# An antibody Fv against a Streptomyces RelE/ParE family toxin

The binder covered a largely helical surface of its target, a type II toxin-antitoxin system RelE/ParE family toxin from Streptomyces, together with a short strand and loop residues at the amino terminus. This surface mixed hydrophobic side chains with acidic and basic ones. All structures and outcomes described here were computed, not measured.

Target sequence: MYELRYDPIIETVWDSLPDQARDRFDRAILAACEDPFGTTEPYGIDDGITRTLVLPETAAVLLVSHAPRKILRILQITHLG

Starting design: VH: QVQLVQSGAEVKKPGASVKVSCKASGYVYDFLYSHWVRQAPGQGLEWMGRIRLSGKGIKYAPRLQDRVTMTRDTSTSTVYMELSSLRSEDTAVYYCAREEYYNGKPYLVWGQGTTVTVSS VL: DVVMTQSPLSLPVTLGQPASISCKSSQSVVNDDGNNLLNWFQQRPGQSPRRLIYKASNRESGVPDRFSGSGSGTDFTLKISRVEAEDVGVYYCMQDLNGIGTFGQGTRLEIK

Predicted starting complex, target first:
Amino acid sequence: MYELRYDPIIETVWDSLPDQARDRFDRAILAACEDPFGTTEPYGIDDGITRTLVLPETAAVLLVSHAPRKILRILQITHLG
Amino acid sequence: QVQLVQSGAEVKKPGASVKVSCKASGYVYDFLYSHWVRQAPGQGLEWMGRIRLSGKGIKYAPRLQDRVTMTRDTSTSTVYMELSSLRSEDTAVYYCAREEYYNGKPYLVWGQGTTVTVSS
Amino acid sequence: DVVMTQSPLSLPVTLGQPASISCKSSQSVVNDDGNNLLNWFQQRPGQSPRRLIYKASNRESGVPDRFSGSGSGTDFTLKISRVEAEDVGVYYCMQDLNGIGTFGQGTRLEIK
């Protein structure tokens, strides 16, 4: 399991999502923390660490680190709807 | 495995307030919900509300919403339930429960319970 | 406000026999995804509650397969195929549609 990190600005955007979109995003982020490469796509050119997560109502940019700890960082959340 | 440790037993007078804490051990995702559930002696379970460490998403049982406040401290992975204007009917064991996941499947982790006694 | 009504409230059973507990909600507990947001809990004497079933029919990890849930909409059933001594306790249904939880009044299961 990857530990999750994000800045307060990301928390504010996450909490502002409509209930349905937030619930779906919660589940998707949990899945990404379990298997980031199996549940996300490369963000642009595949640099091996920057991922995108796209849902019907939201998109996110994620950064994956493996050392010294397994960390998934949310860099951006966009509400698409 | 995540463990929940609740604050100790409390004795209160009618009209007072009580604040019960529930601390998670180890790393926890701060967007997963914790719930407060109480049980009066010889009675059934009553859901009181939910909160998550990340902030919003707080919901309270309609019967209690005027007297219950839930807060959190993300730095200590602790959630709190405060019940004000206590009555003898609020004498109960107060449980916290936290949603957790393993291999995409949900399960609940429970605290040990906190006895709150309201007596004159 | 959703009201959850259980029957029976007291359920004496003989070891090894099946048991069945009914739960009815005053309104549908189906969410926008079509899931029945109905849970079953067990509380053994002197212990914290334990969830057995979520989304009407899914067993939580570590719950024996003799426990099963069924139903939809407003009518739900918990079944125990063969009651064991460790099954003594109180069973609660609980709905959590829209993030607001409501428990039934409980069913006390006892061994004859």
């Amino acid at each position: 399991m990857y530990e999750l990190r994000y800045d307060p600005i990301i928390e504010t955007v996450w909490d502002s999502l409509p209930d349905q979109a937030r619930d779906r995003f919660d589940r998707a982020i949990l899945a990404a923390c379990e298997d980031p490469f199996g549940t996300t796509e490369p963000y642009g050119i595949d640099d091996g660490i920057t991922r995108t997560l796209v849902l019907p109502e939201t998109a996110a940019v994620l950064l994956v680190s493996h050392a010294p700890r397994k960390i998934l960082r949310i860099l951006q959340i966009t509400h698409l709807g | 495995q995540v463990q929940l440790v609740q604050s100790g037993a409390e004795v209160k007078k009618p009209g007072a307030s009580v604040k019960v804490s529930c601390k998670a051990s180890g790393y926890v995702y701060d967007f997963l919900y914790s719930h407060w559930v109480r049980q009066a002696p010889g009675q059934g379970l009553e859901w009181m509300g939910r909160i998550r460490l990340s902030g919003k998403g707080i919901k309270y049982a309609p019967r209690l919403q005027d007297r219950v406040t839930m807060t959190r401290d993300t730095s200590t992975s602790t959630v709190y339930m405060e019940l004000s204007s206590l009555r003898s009917e609020d004498t109960a064991v107060y449980y916290c429960a936290r949603e957790e996941y393993y291999n995409g499947k949900p399960y609940l982790v429970w605290g040990q319970g906190t006895t709150v006694t309201v007596s004159s | 406000d959703v009201v959850m009504t259980q029957s029976p409230l007291s359920l004496p059973v003989t070891l090894g026999q099946p048991a069945s507990i009914s739960c009815k909600s005053s309104q549908s507990v189906v969410n926008d995804d079509g899931n029945n947001l109905l849970n079953w809990f067990q509380q053994r004497p002197g212990q914290s509650p334990r969830r057995l079933i979520y989304k009407a029919s899914n067993r939580e990890s570590g719950v024996p397969d003799r426990f099963s849930g069924s139903g939809s909409g407003t009518d739900f059933t918990l079944k125990i195929s063969r009651v064991e001594a460790e099954d003594v306790g109180v069973y609660y249904c609980m709905q959590d549609l829209n993030g607001i939880g409501t428990f039934g009044q409980g069913t006390r299961l006892e061994i004859k």

Numbering is sequential along each chain and follows no antibody scheme. Binder residues are marked heavy or light, and all others belong to the target.

In the starting model, heavy Tyr27, Tyr29, Asp30 and Phe31 of CDR-H1 lay across the amino-terminal segment and the adjoining helical surface. CDR-H2 faced target Asp15, Asp19, Arg22 and Asp26, CDR-H3 reached target Leu30 and Glu34, and CDR-L1 met target Arg24.

## The heavy-chain loops

The first variant combined heavy Phe31→Tyr in CDR-H1 with heavy Asn103→His in CDR-H3, and modelling suggested that it bound far more loosely than the starting design. Heavy Phe31 had nestled among target Leu4, Trp14, Asp26, Ile29 and Leu30, while the backbone of heavy Asn103 had hydrogen-bonded to target Glu34. The variant could not be placed reliably on the target. Burying a hydroxyl among mostly nonpolar residues may have been costly, but the two changes were not tested separately.

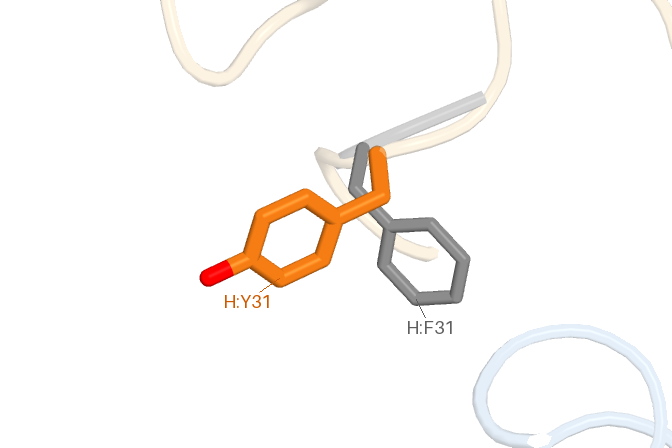
Heavy Phe31→Tyr is shown with the earlier binder laid onto the new pose, in the close-up colours of gray for the old side chain, orange for the new and blue for any target residues. These views use one predicted model apiece and draw its polar contacts as dashes; only those that persist from model to model count as bonds in the text.

When introduced into the starting design, heavy Tyr29→Ala in CDR-H1 was predicted to impair binding severely. The tyrosine had rested against target Met1, Leu4, Leu30 and Cys33 and hydrogen-bonded to the backbone of target Tyr2. With alanine, no dependable binding arrangement emerged, probably because a methyl group could neither fill that space nor supply the bond.

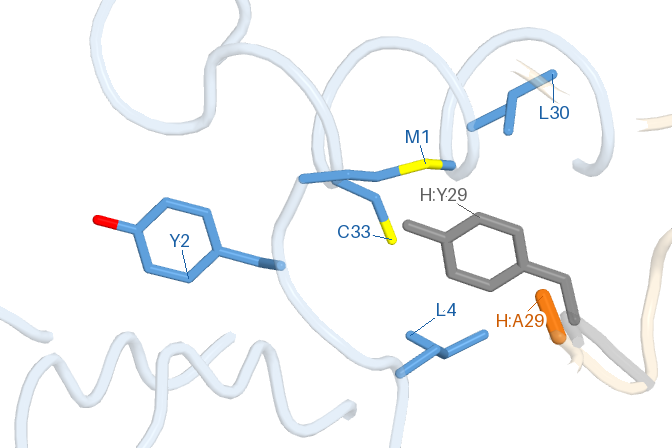
Heavy Tyr29→Ala is shown with target Met1, Tyr2, Leu4, Leu30 and Cys33.

With heavy Tyr27→Asn in CDR-H1 and heavy Ser54→Leu in CDR-H2, the binder was expected to grip the target about as well as the starting design. The asparagine gave up the tyrosine's packing against target Glu3 and its hydrogen bond to the backbone of target Leu4. The leucine settled against target Tyr6, Glu11 and Trp14, in a region the serine had only grazed. Elsewhere, light Asp33 gained a salt bridge to target Arg27, while the links from heavy Asp30 to target Tyr6 and from heavy Arg52 to target Asp15 disappeared. Gains and losses may have cancelled, and neither change was kept.

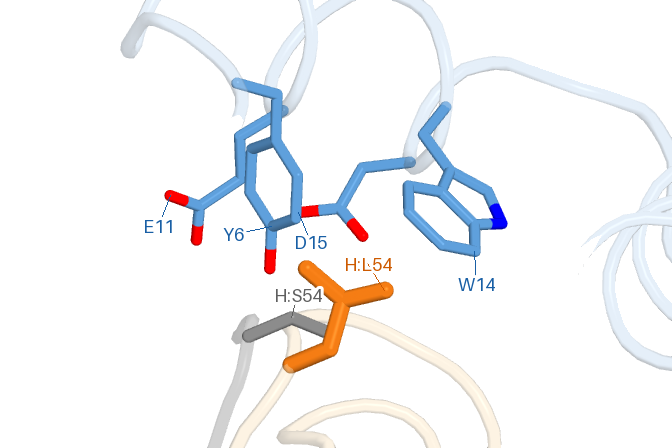
Heavy Ser54→Leu is shown with target Tyr6, Glu11, Trp14 and Asp15.

The heavy Pro106→Glu variant, altered in CDR-H3, was predicted to bind more tightly than the starting design. Proline had made no consistent contact, whereas glutamate formed a salt bridge with target Arg27. Heavy Leu32 also came to rest on target Leu30, and light Lys55 now lay near the similarly charged target Arg27. The new charge pair and packing presumably outweighed that repulsion, and this variant became the best design so far.

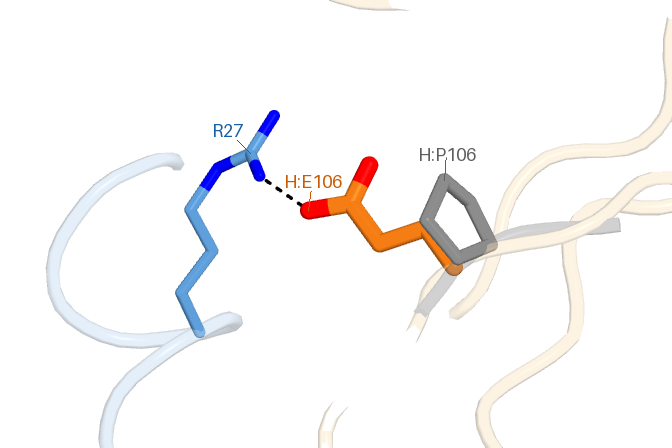
Heavy Pro106→Glu is shown with target Arg27.

## The hydrophobic patch and its charged neighbours

After heavy Arg52→Tyr in CDR-H2, the modelled interface was plausibly as stable as that of the best design so far. Arginine had formed salt bridges with target Asp15 and Asp26, but close to the positive charge of target Arg22. Tyrosine instead hydrogen-bonded to target Trp14 and Asp26 and leaned on Arg22 and Asp26. Heavy Leu53 gained packing against target Glu11, Trp14 and Asp15, heavy Asp30 lost its bond to target Tyr6, and light Lys55 was no longer near target Arg27. One set of interactions seemed to replace another, and the arginine was retained.

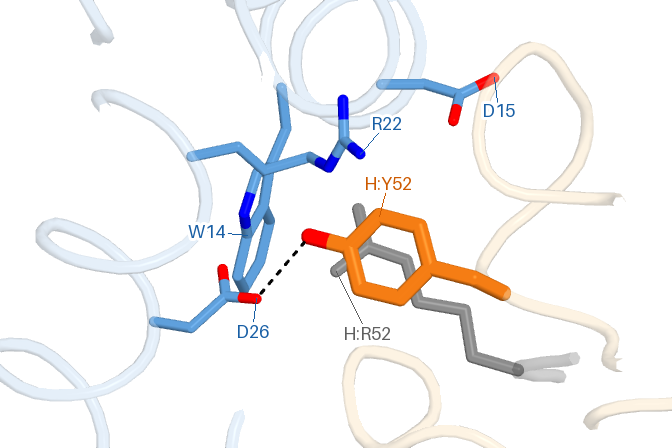
Heavy Arg52→Tyr is shown with target Trp14, Asp15, Arg22 and Asp26.

Modelling suggested that heavy Leu32→Phe in CDR-H1 greatly loosened binding relative to the best design so far. Leucine had lain against target Leu30, and the phenylalanine variant yielded no trustworthy complex. The larger, rigid ring may have crowded the interface or distorted its own loop.

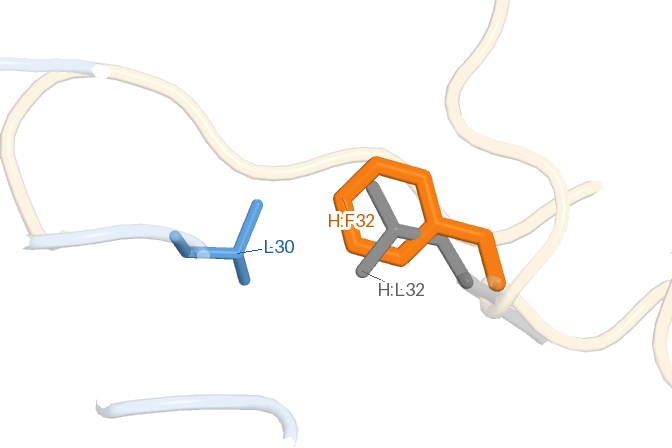
Heavy Leu32→Phe is shown with target Leu30.

Introduced together, heavy Lys56→Gly in CDR-H2 and light Asp33→Thr in CDR-L1 impaired predicted binding compared with the best design so far. The lysine had packed against target Asp15 and the aspartate had formed a salt bridge with target Arg24, but their replacements hardly reached those partners. Either the lost packing or the lost charge pair could have been responsible.

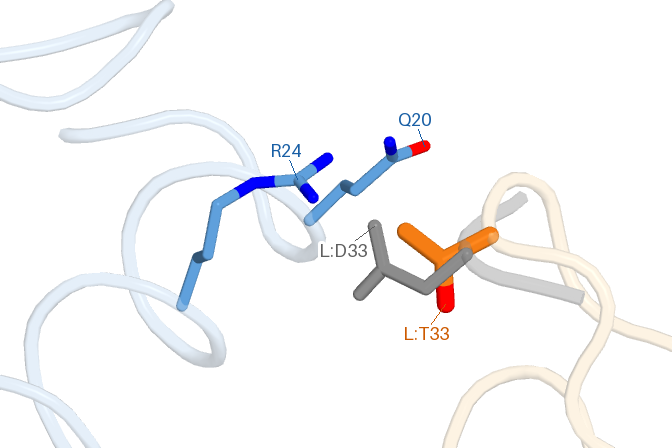
Light Asp33→Thr is shown with target Gln20 and Arg24.

With heavy Tyr29→Leu in CDR-H1, the modelled binder appeared to underperform the best design so far. Leucine kept the contact with target Met1 but lost those with Leu4, Leu30 and Cys33, along with the hydrogen bond to the Tyr2 backbone. Taken with the alanine result, this implied that the site called for the reach of the ring, and perhaps its hydroxyl, beyond simple hydrophobicity.

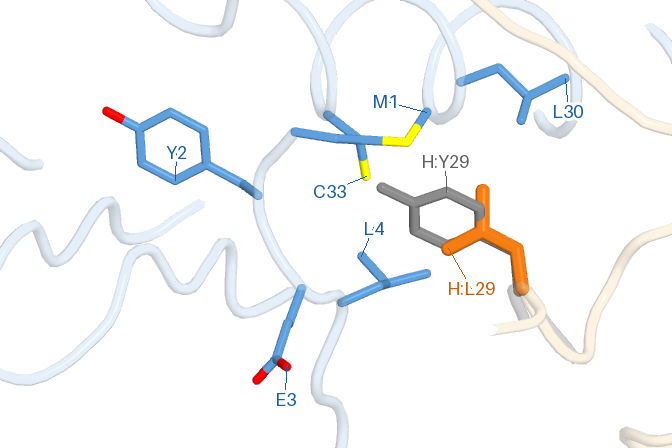
Heavy Tyr29→Leu is shown with target Met1, Tyr2, Glu3, Leu4, Leu30 and Cys33.

## The helical surface from target Glu11 to Glu34

The computed interface after heavy Ser54→Tyr in CDR-H2 was plausibly as stable as that of the best design so far. Serine had only brushed target Tyr6, Glu11 and Asp15, and tyrosine made fuller contact with Glu11. However, heavy Arg52 lost its salt bridge to target Asp26, which may have offset the added packing. The change was set aside.

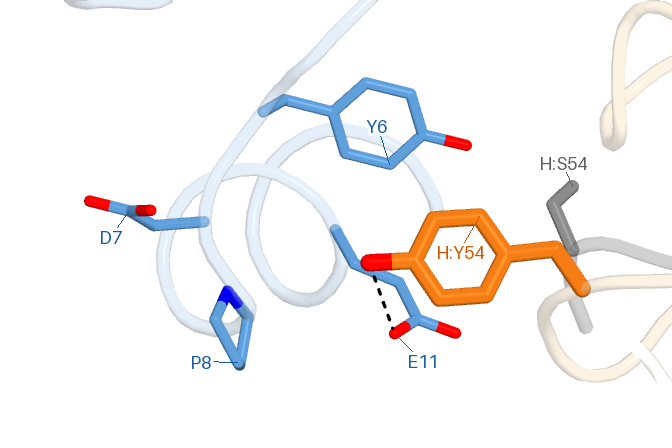
Heavy Ser54→Tyr is shown with target Tyr6, Asp7, Pro8 and Glu11.

The heavy Gly57→Leu variant, also in CDR-H2, was predicted to bind far more tightly than the best design so far. Glycine had made no lasting contact, whereas leucine lay against target Asp15 and Arg22, and the backbone of heavy Lys56 gained a hydrogen bond to that aspartate. Heavy Asp30 lost its bond to target Tyr6 and heavy Arg52 its salt bridge to target Asp15, while light Lys55 no longer sat near target Arg27. Charged side chains also present nonpolar carbon surface, and covering it probably helped. The leucine was carried forward alongside heavy Glu106.

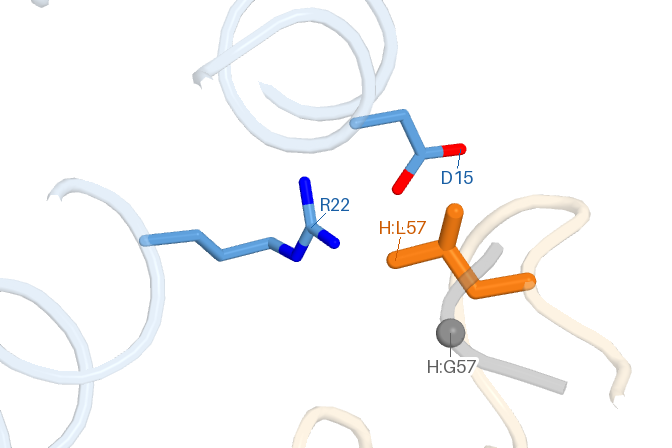
Heavy Gly57→Leu is shown with target Asp15 and Arg22.

With light Asp32→Ser in CDR-L1, the binder appeared to match this new best design in predicted binding. Aspartate had rested against target Gln20, which the shorter serine scarcely reached. That contact seemed to contribute little, and the change was not adopted.

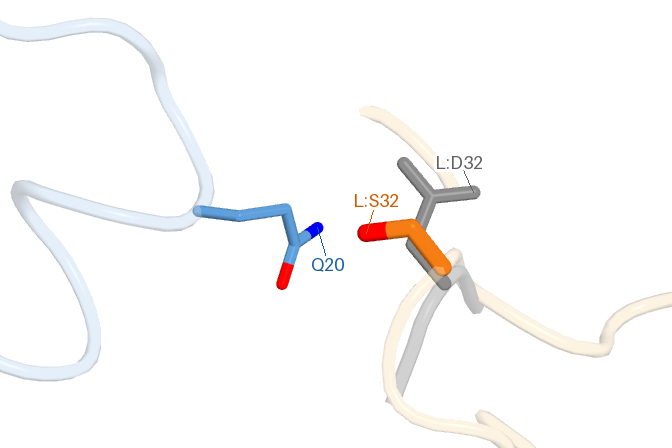
Light Asp32→Ser is shown with target Gln20.

After heavy Asn103→Asp in CDR-H3, the modelled interface was plausibly as stable as before. The hydrogen bond to target Glu34 survived, as might be expected of a bond made by the binder's backbone. The new negative charge near that glutamate carried no evident net cost, and the asparagine stayed.

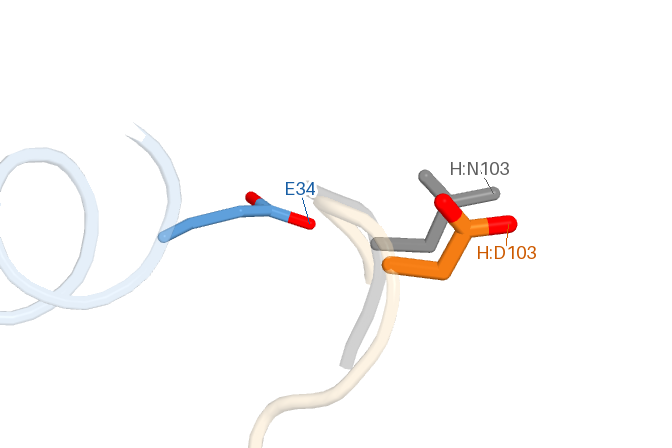
Heavy Asn103→Asp is shown with target Glu34.

The modelled complex suggested that heavy Ser54→Met in CDR-H2, combined with heavy Glu106→Asp in CDR-H3, tightened binding over the best design so far. Serine had skimmed target Tyr6 and Glu11, whereas the longer, flexible methionine packed against Glu11 and Trp14. Aspartate preserved the salt bridge to target Arg27, though without the glutamate's packing. Heavy Asp30 regained its bond to target Tyr6, and heavy Lys59 lost its salt bridge to target Asp19. Neither change could be credited alone, and both were carried forward.

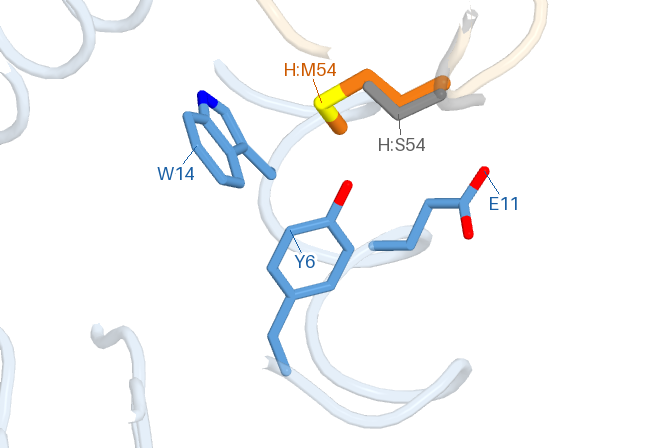
Heavy Ser54→Met is shown with target Tyr6, Glu11 and Trp14.

When introduced into this updated binder, the reversal heavy Leu57→Gly was predicted to impair binding. Packing against target Asp15 and Arg22 dwindled to a glancing contact with Asp15. This supported a role for the leucine side chain in a second sequence background, and it was retained.

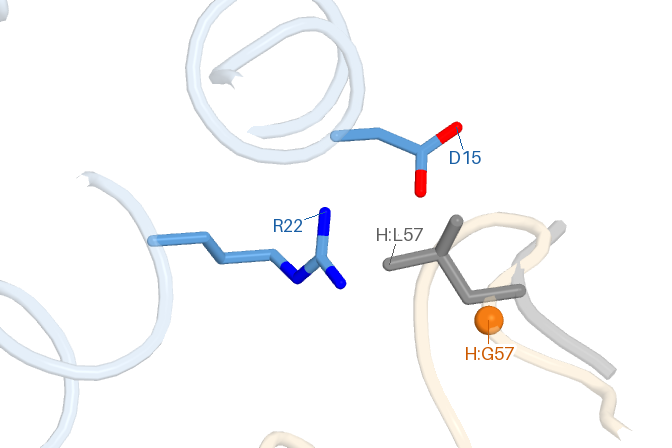
Heavy Leu57→Gly is shown with target Asp15 and Arg22.

With heavy Phe31→Arg in CDR-H1 and heavy Arg52→Asp in CDR-H2, the binder was expected to grip the target far worse than the best design so far. Its position on the target became uncertain, so no new contacts could be assigned. The first change put a charge where phenylalanine had filled a mostly hydrophobic site, and the second replaced the salt-bridge partner of target Asp26 with another acid. Either or both could have caused the loss.

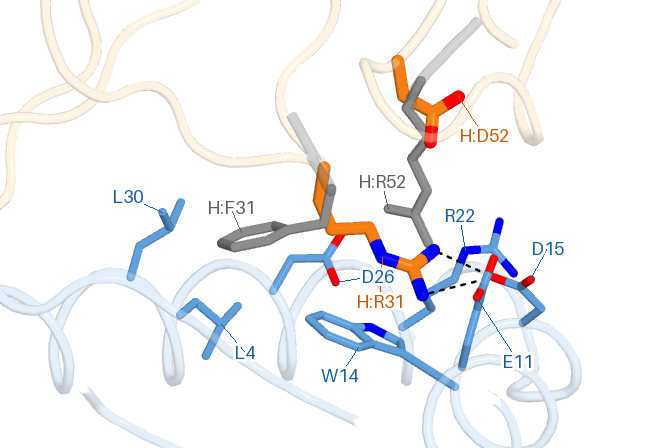
Heavy Phe31→Arg and heavy Arg52→Asp are shown with target Leu4, Glu11, Trp14, Asp15, Arg22, Asp26 and Leu30.

With heavy Tyr102→Arg in CDR-H3, the modelled binder appeared to equal the best design so far. Both side chains made only marginal contact with target Glu34, and the arginine formed no salt bridge despite its complementary charge. The tyrosine was kept.

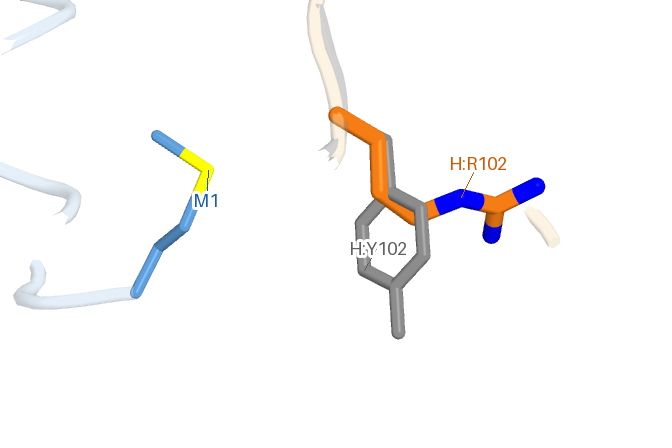
Heavy Tyr102→Arg is shown with target Met1.

## The whole interface

The best design overall differed from the start by heavy Ser54→Met, Gly57→Leu and Pro106→Asp, the last by way of glutamate. It was predicted to bind far better than the starting design, and its interface was modelled with confidence.

Final design: VH: QVQLVQSGAEVKKPGASVKVSCKASGYVYDFLYSHWVRQAPGQGLEWMGRIRLMGKLIKYAPRLQDRVTMTRDTSTSTVYMELSSLRSEDTAVYYCAREEYYNGKDYLVWGQGTTVTVSS VL: DVVMTQSPLSLPVTLGQPASISCKSSQSVVNDDGNNLLNWFQQRPGQSPRRLIYKASNRESGVPDRFSGSGSGTDFTLKISRVEAEDVGVYYCMQDLNGIGTFGQGTRLEIK

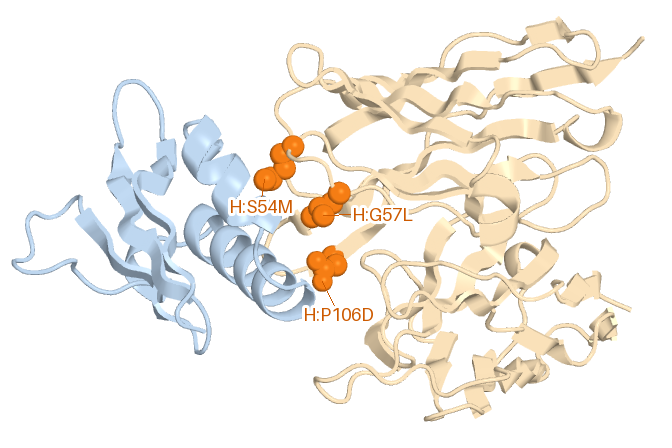
The final complex is shown with the target in pale blue, the binder in pale orange and the side chains that differ from the start as orange spheres.

The predictions favored a closely fitted CDR-H1 over the hydrophobic patch around target Leu4 and Leu30. This meant tyrosine at heavy 29, for packing and a hydrogen bond to the target backbone, and leucine at heavy 32. It probably also meant phenylalanine at heavy 31, although that residue was changed only in combination with others.

Around this core, they favored leucine over glycine at heavy 57, covering target Asp15 and Arg22, and an acidic side chain at heavy 106, opposite target Arg27. Methionine at heavy 54 was favored together with aspartate at heavy 106, but bulk alone was not enough, since the variants with leucine or tyrosine at heavy 54 brought no gain. Heavy 52 accepted arginine or tyrosine, both of which engaged target Asp26. Light 32, heavy 102 and heavy 103 each tolerated the one change tested there alone.

The predictions argued against shrinking heavy Tyr29, enlarging heavy Leu32 to phenylalanine, or removing the contacts of heavy Lys56 and light Asp33 together. More tentatively, they argued against polarity or charge at heavy 31 and an acid at heavy 52.